# Interface mutations in a minibinder against a Rhodospirillales PAS domain-containing protein

Target, possibly a single domain of the protein: MNTAVSDIVSEAEMTSPLIHSFYEFWKECCGDSPVPDREHFTPESLRPWIGHVQIVEVIDGGRDFYHRIIGTEIVEAVGRDLSRKYVSESSYGIGAEAMLERYRETAGRAVPVFRKGRMIWAPSNSWTSFESVTAPMGQGSDAVDQLITVIDYPGRQGVPEEEV

Starting binder, 92 residues: SKWTKRGQLLFEIGGLILLVQHFTNEKGEHKINIGAQNLKTNTFSEIIVRSKRARRLMKYFKSKEFRRLLEEIMNLPAEEIIRRIVEALKKV

Predicted starting complex, target first:
Amino acid sequence: MNTAVSDIVSEAEMTSPLIHSFYEFWKECCGDSPVPDREHFTPESLRPWIGHVQIVEVIDGGRDFYHRIIGTEIVEAVGRDLSRKYVSESSYGIGAEAMLERYRETAGRAVPVFRKGRMIWAPSNSWTSFESVTAPMGQGSDAVDQLITVIDYPGRQGVPEEEV
Amino acid sequence: SKWTKRGQLLFEIGGLILLVQHFTNEKGEHKINIGAQNLKTNTFSEIIVRSKRARRLMKYFKSKEFRRLLEEIMNLPAEEIIRRIVEALKKV
Repeated sequence: MNTAVSDIVSEAEMTSPLIHSFYEFWKECCGDSPVPDREHFTPESLRPWIGHVQIVEVIDGGRDFYHRIIGTEIVEAVGRDLSRKYVSESSYGIGAEAMLERYRETAGRAVPVFRKGRMIWAPSNSWTSFESVTAPMGQGSDAVDQLITVIDYPGRQGVPEEEV
Repeated sequence: SKWTKRGQLLFEIGGLILLVQHFTNEKGEHKINIGAQNLKTNTFSEIIVRSKRARRLMKYFKSKEFRRLLEEIMNLPAEEIIRRIVEALKKV
């Protein structure tokens, strides 16, 4: 897997309507709870976002994470399908431990995290920009047992050029 | 214009990931895409270099001189790494 470099940003800095609409849906699912019940997030309810969705399960209190679902748009952008693989055992290469720590932090804080960044892809040999939101889900309690991510790819913009 | 990739180099040294990609088009023009990701500083920077000397620049990226430059700059923010590389290319 290619390692991504990203900044945590505010929701207002997202340019993707997909991410904005998913965040509104996630908030509706919360009701009075800080963490929504994961039963709200079904293939039917997620249809507007389904190709852009990744779901990981929290394993053993955050010791590891398991890729339950990875949408087709993400597989195409990354160039690999890591569904049904543990984060620790996947071919993330550089940055696998960083991914685990980020997931642990998100699960522990139990709040949505918005990111903008760039990725290196080995299969396509190109750089791309991404935007994402990673949000917690649980089972009728504050305990987070899954993380759902929606990723969009607005493309490369503003790359400087120089003649040498 | 239709760009065709002619080669690429990937460097992984310390926390730096550097990708260099060489393209040509049907007009015989060359470009080199250079991307730097520094995991230690959580920075990323990129540039497109246009050059009639692109094949010579690609050979420089394979040289011991370039490896020594990377070791010197690998802990800098990615924007500075890119600037230092471009400065070096001007002298190749």

The binder's sheet faces the target's N-terminal segment and a patch around target Arg118, Ile120 and Trp127. Binder strand 4 pairs with the target's C-terminal tail, Pro160 to Val164.

All complexes here are models, and the binding outcomes are predictions drawn from them, not measurements. Each mutant is built on and compared with the reference, the best binder so far.

## The sheet facing target Asn125 and Trp127

The first mutant changes glutamine 21 to tyrosine and arginine 53 to methionine. The glutamine hydrogen-bonds to the backbone of target Asn125, and the arginine rests on target Val164. With these mutations, the complex is predicted to form less readily. No reliable pose emerges; losing the hydrogen bond may matter, but either mutation could be responsible.

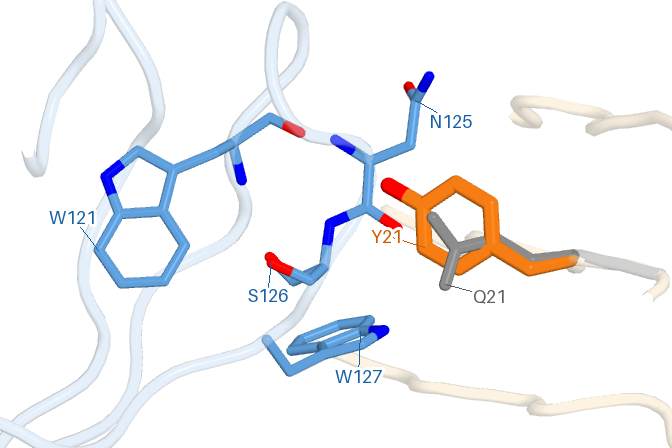
Glutamine 21 to tyrosine, overlaid on the reference pose, with the old side chain gray, the new one orange and target residues, including Asn125 and Trp127, blue. Each close-up shows one of several predicted models, with close polar atoms joined by dashes; a bond that most other predictions lack is treated as absent in the text.

Next come leucine 19 to phenylalanine and phenylalanine 44 to tyrosine. Both original residues touch target Trp127, and the phenylalanine also meets target Val5 and Arg118. This mutant's interface is expected to bind worse. Its placement is uncertain, and the patch may lack room for the extra bulk.

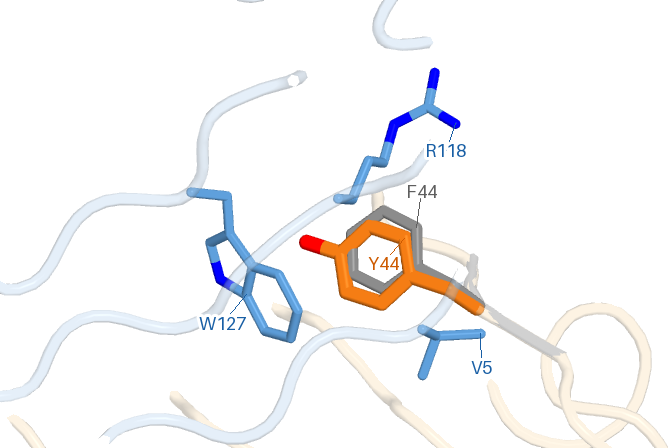
Phenylalanine 44 to tyrosine, overlaid near target Val5, Arg118 and Trp127.

Lysine 5 to leucine replaces a side chain that only grazes target Asn125. In predicted binding, it is a step backward. The mutant has no dependable pose, and so faint a contact does not explain the loss.

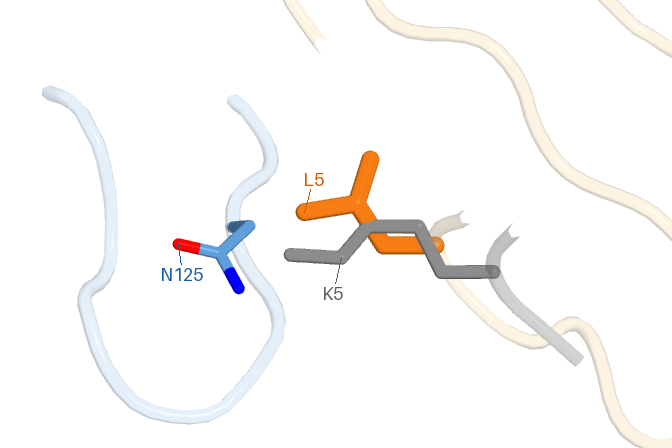
Lysine 5 to leucine, beside target Asn125.

Alanine 36 to aspartate alters a residue at the fringe of target Trp127. The prediction makes it a loser for binding. The new contacts are unclear, but aspartate is a poor strand former and costly to bury, so strand 3 may suffer.

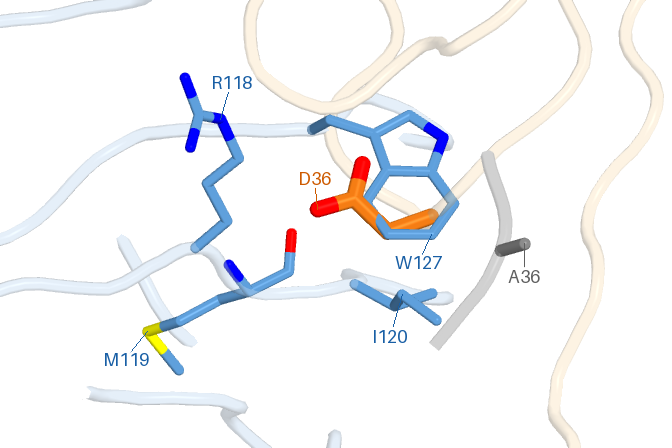
Alanine 36 to aspartate, overlaid near target Arg118, Ile120 and Trp127.

Glycine 35 to methionine comes with valine 49 to lysine. The glycine brushes target Trp127, while the valine packs against target Val164. The modelled complex forms less readily, with no settled geometry. Crowding near the tryptophan or poorer nonpolar packing at the tail could explain it.

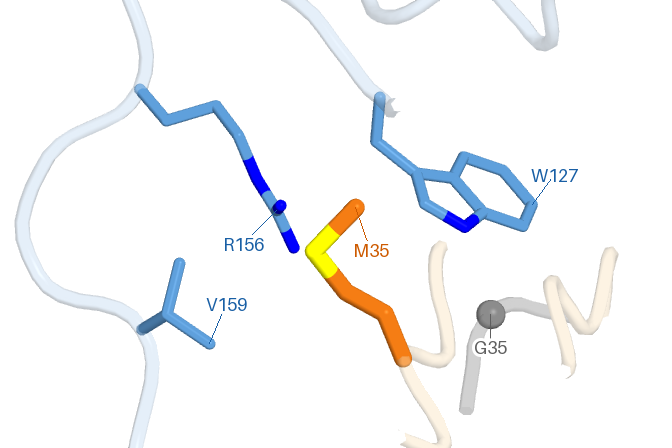
Glycine 35 to methionine, overlaid near target Trp127, Arg156 and Val159.

Glutamine 37 to phenylalanine replaces a residue that hydrogen-bonds to the backbone of target Thr3 and Ala4 and also touches target Val5 and Ile120. This interface is predicted to bind better, and the mutant becomes the reference. The ring packs against target Val5, Arg118, Ile120 and Trp127, while binder Leu10, Glu12 and Ile17 pick up target Met1. Filling this largely nonpolar pocket apparently outweighs the lost hydrogen bonds.

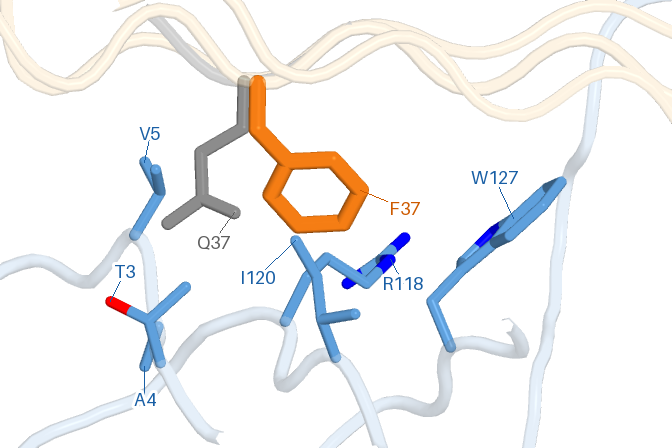
Glutamine 37 to phenylalanine, among target Thr3, Ala4, Val5, Arg118, Ile120 and Trp127.

## The target's tail and the neighbouring sheet

Valine 86 to tyrosine enlarges a helix 3 residue that hardly reaches target Glu162 and Val164. In computed binding it is neither a gain nor a loss, so the valine stays. The tyrosine packs against both, but binder Lys90 loses its salt bridge to target Glu162 and its contact with target Val164. The changes may cancel.

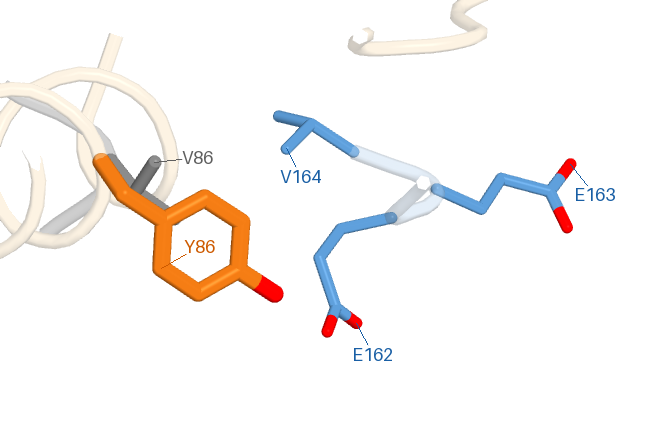
Valine 86 to tyrosine, beside target Glu162, Glu163 and Val164.

Glycine 35 to serine and valine 86 to glutamate alter light contacts with target Trp127 and the tail, respectively. The pair is a heavy loser for predicted binding. No trustworthy pose results, though the glutamate might repel target Glu162, and binder position 35 may have no room for a side chain.

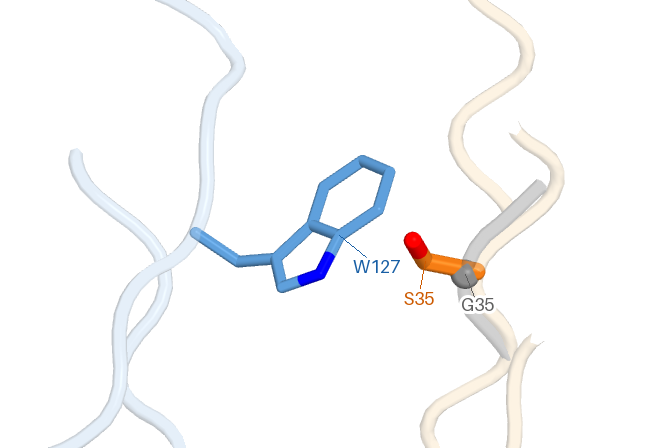
Glycine 35 to serine, overlaid near target Trp127.

Isoleucine 34 to arginine accompanies isoleucine 47 to arginine. The former isoleucine skims target Trp127, and the latter lies against target Pro160. The complex is expected to form far less readily. Its arrangement is unresolved; charges in place of nonpolar strand residues could upset the fold or the interface.

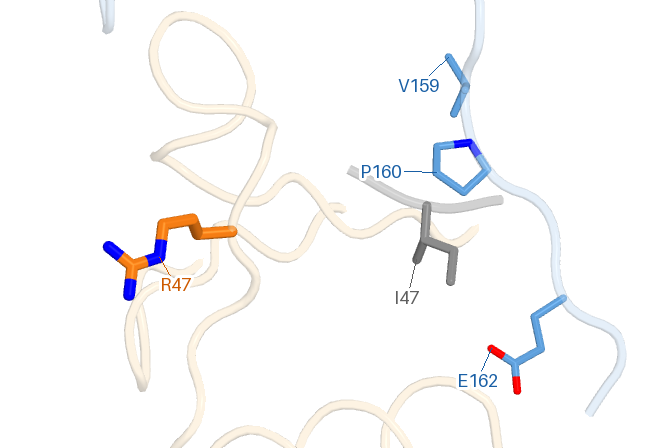
Isoleucine 47 to arginine, overlaid near target Val159, Pro160 and Glu162.

Isoleucine 48 to leucine and arginine 50 to lysine both fall in strand 4. The isoleucine touches target Val159 and Glu161, and the arginine forms a salt bridge with that glutamate. The modelled interface binds about the same, and neither mutation is kept. The Val159 contact goes, but backbone pairing and the salt bridge survive, probably explaining the tolerance.

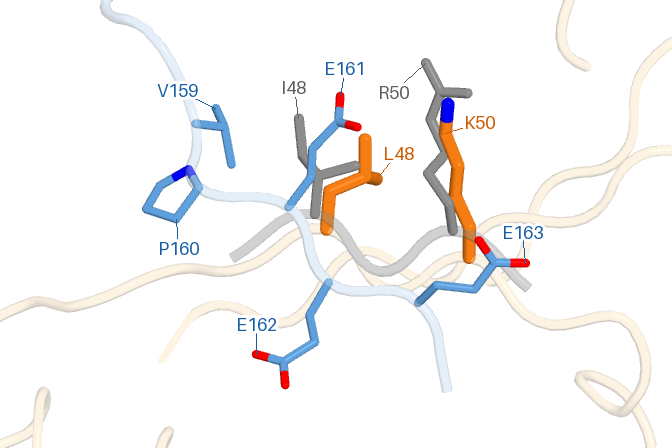
Isoleucine 48 to leucine and arginine 50 to lysine, along target Val159 to Glu163.

## The central pocket and its flanks

Phenylalanine 37 to methionine is paired with leucine 89 to valine. The ring sits among target Val5, Arg118, Ile120 and Trp127, while the leucine scarcely meets target Val164. In predicted binding this is an improvement, and both mutations enter the reference. Methionine keeps those pocket contacts and adds target Ala4 and Met119, and valine packs against target Val164, although binder Leu10, Leu19 and Gln21 give up contacts. A flexible chain may fit the pocket more closely, but the credit cannot be assigned.

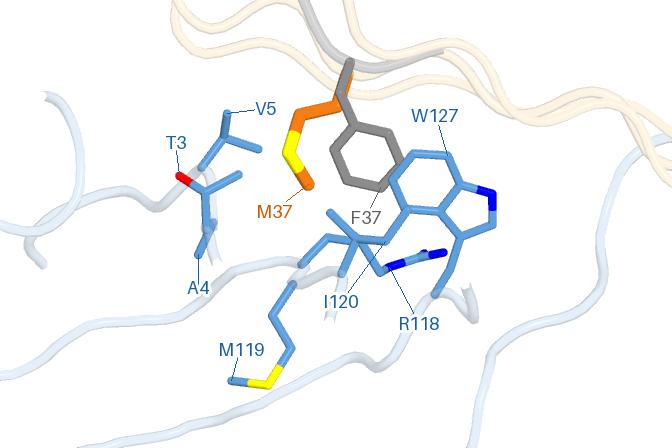
Phenylalanine 37 to methionine, among target Ala4, Val5, Arg118, Met119, Ile120 and Trp127.

Glutamate 12 to tyrosine and methionine 37 to lysine change a contact with target Met1 and the pocket residue. The prediction marks them as a loser by a wide margin. No convincing pose emerges, and burying lysine's charge near target Arg118 is a plausible cause.

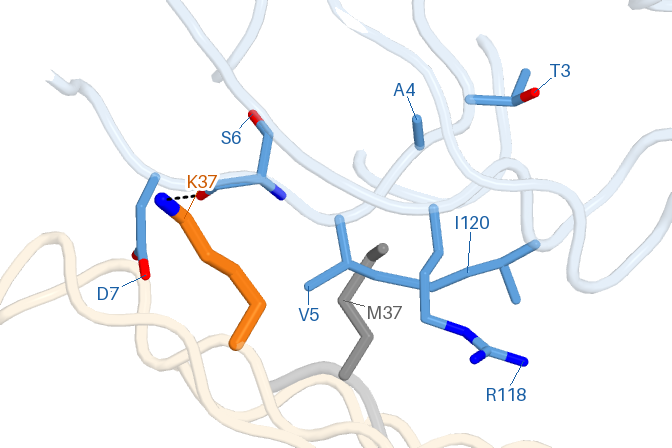
Methionine 37 to lysine, near target Val5, Arg118 and Ile120.

Leucine 39 to aspartate joins isoleucine 47 to phenylalanine. The leucine, in a loop, covers target Thr3 and Ile94; the isoleucine touches target Pro160. The complex is predicted to form much less readily. The aspartate meets only target Asn2, the ring spans target Pro160 to Glu162, and binder Val89 leaves target Val164. Lost nonpolar packing likely outweighs the ring's wider reach.

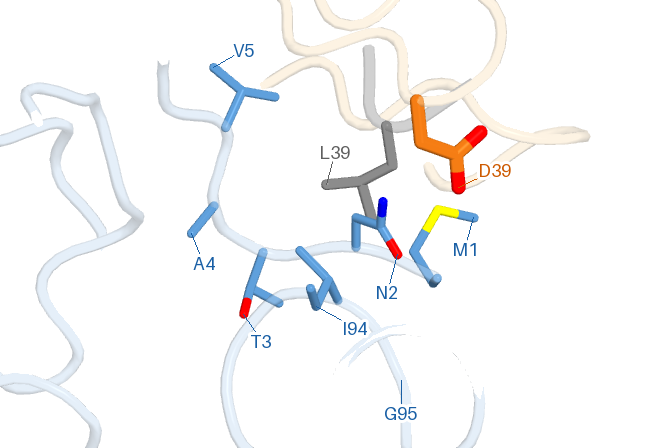
Leucine 39 to aspartate, near target Asn2, Thr3 and Ile94.

Leucine 39 to aspartate recurs with leucine 19 to isoleucine, whose original side chain lies against target Asn125 and Trp127. This interface is computed to bind far worse, with no reliable placement. The aspartate shared by both mutants is the natural suspect, though it is never tested alone.

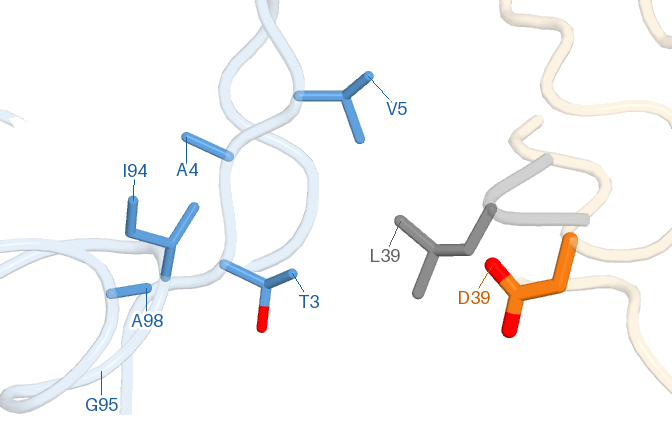
Leucine 39 to aspartate, near target Thr3, Val5 and Ile94.

Asparagine 38 to threonine comes with valine 89 to leucine. The asparagine grazes target Val5, and the valine rests on target Val164. In predicted binding this is a large step backward. The new contacts are uncertain. Earlier references tolerate binder Leu89, which casts suspicion on the threonine, but losing the valine's packing may also count.

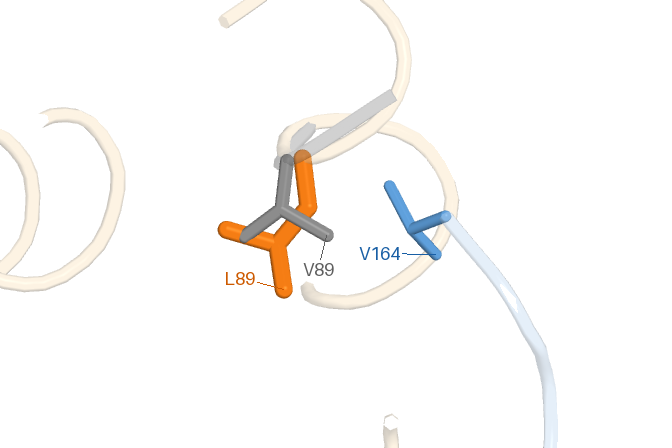
Valine 89 to leucine, overlaid near target Val164.

## The rims at target Ile94 and Val159

Glutamate 12 to histidine and glycine 15 to phenylalanine alter a residue touching target Met1 and a loop residue with no persistent partner. The pair is neutral for predicted binding and is not kept. Histidine retains target Met1 and phenylalanine reaches target Ile94, suggesting that extra packing on this rim adds little.

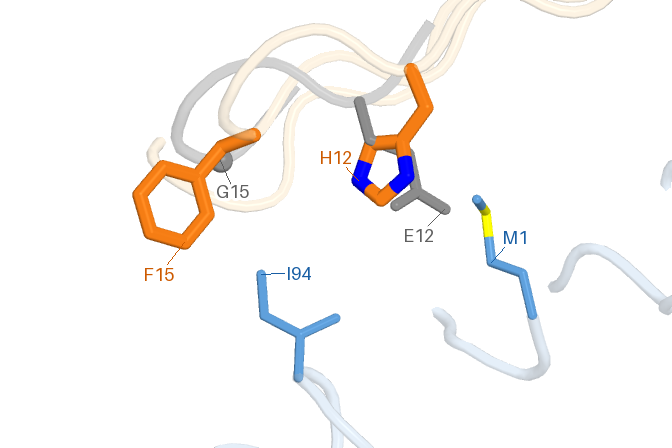
Glutamate 12 to histidine and glycine 15 to phenylalanine, beside target Met1 and Ile94.

Isoleucine 48 to phenylalanine is combined with lysine 52 to tyrosine. The isoleucine lies across target Val159 and Glu161, while the lysine has no lasting target contact. The complex is expected to form more readily, and both mutations are kept. The phenylalanine preserves those contacts and the backbone pairing, binder Arg50 gains packing against target Glu161, and the tyrosine finds no steady partner. The broader ring may cover the tail better, though an indirect effect of the tyrosine remains possible.

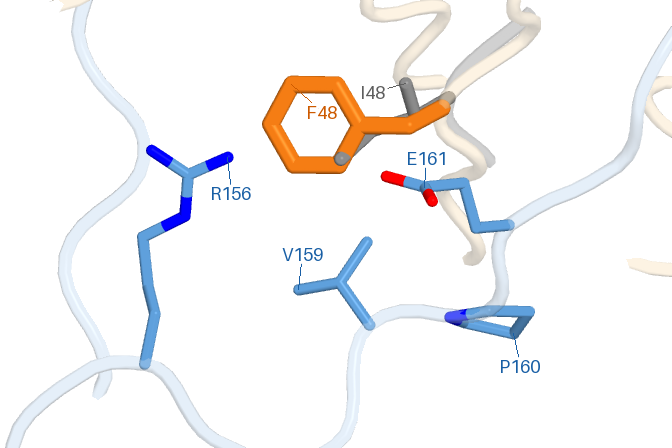
Isoleucine 48 to phenylalanine, near target Arg156, Val159, Pro160 and Glu161.

## The whole interface

The best design carries glutamine 37 to methionine, isoleucine 48 to phenylalanine, lysine 52 to tyrosine and leucine 89 to valine. Its interface is modelled with confidence, and it is predicted to bind far better than the start.

Final binder: SKWTKRGQLLFEIGGLILLVQHFTNEKGEHKINIGAMNLKTNTFSEIFVRSYRARRLMKYFKSKEFRRLLEEIMNLPAEEIIRRIVEAVKKV

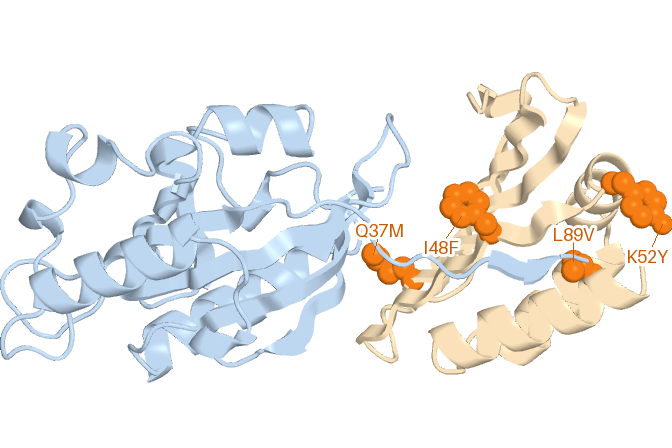
The final complex, with the target pale blue, the binder pale orange and the changed side chains as orange spheres.

The predictions favor a sizeable nonpolar side chain at binder position 37, methionine or phenylalanine, in the pocket lined by target Val5, Arg118 and Trp127. Around it, binder Leu19 and Phe44 cover the tryptophan, Leu39 covers target Thr3 and Ile94, and binder Glu46 supplies a negative charge for target Arg118 and Arg156.

They also favor intact pairing between the target's tail and the backbone of binder residues 48 and 50. The best model has an aromatic residue at 48, a basic one at 50, binder Val49 and Val89 against target Val164, and binder Lys90 opposite target Glu162.

Mutants that put charge at binder positions 34, 36, 37, 39, 47, 49 or 86, or a side chain at Gly35, all have poorer predicted binding. Such changes look best avoided, though only the one at position 36 is tested alone.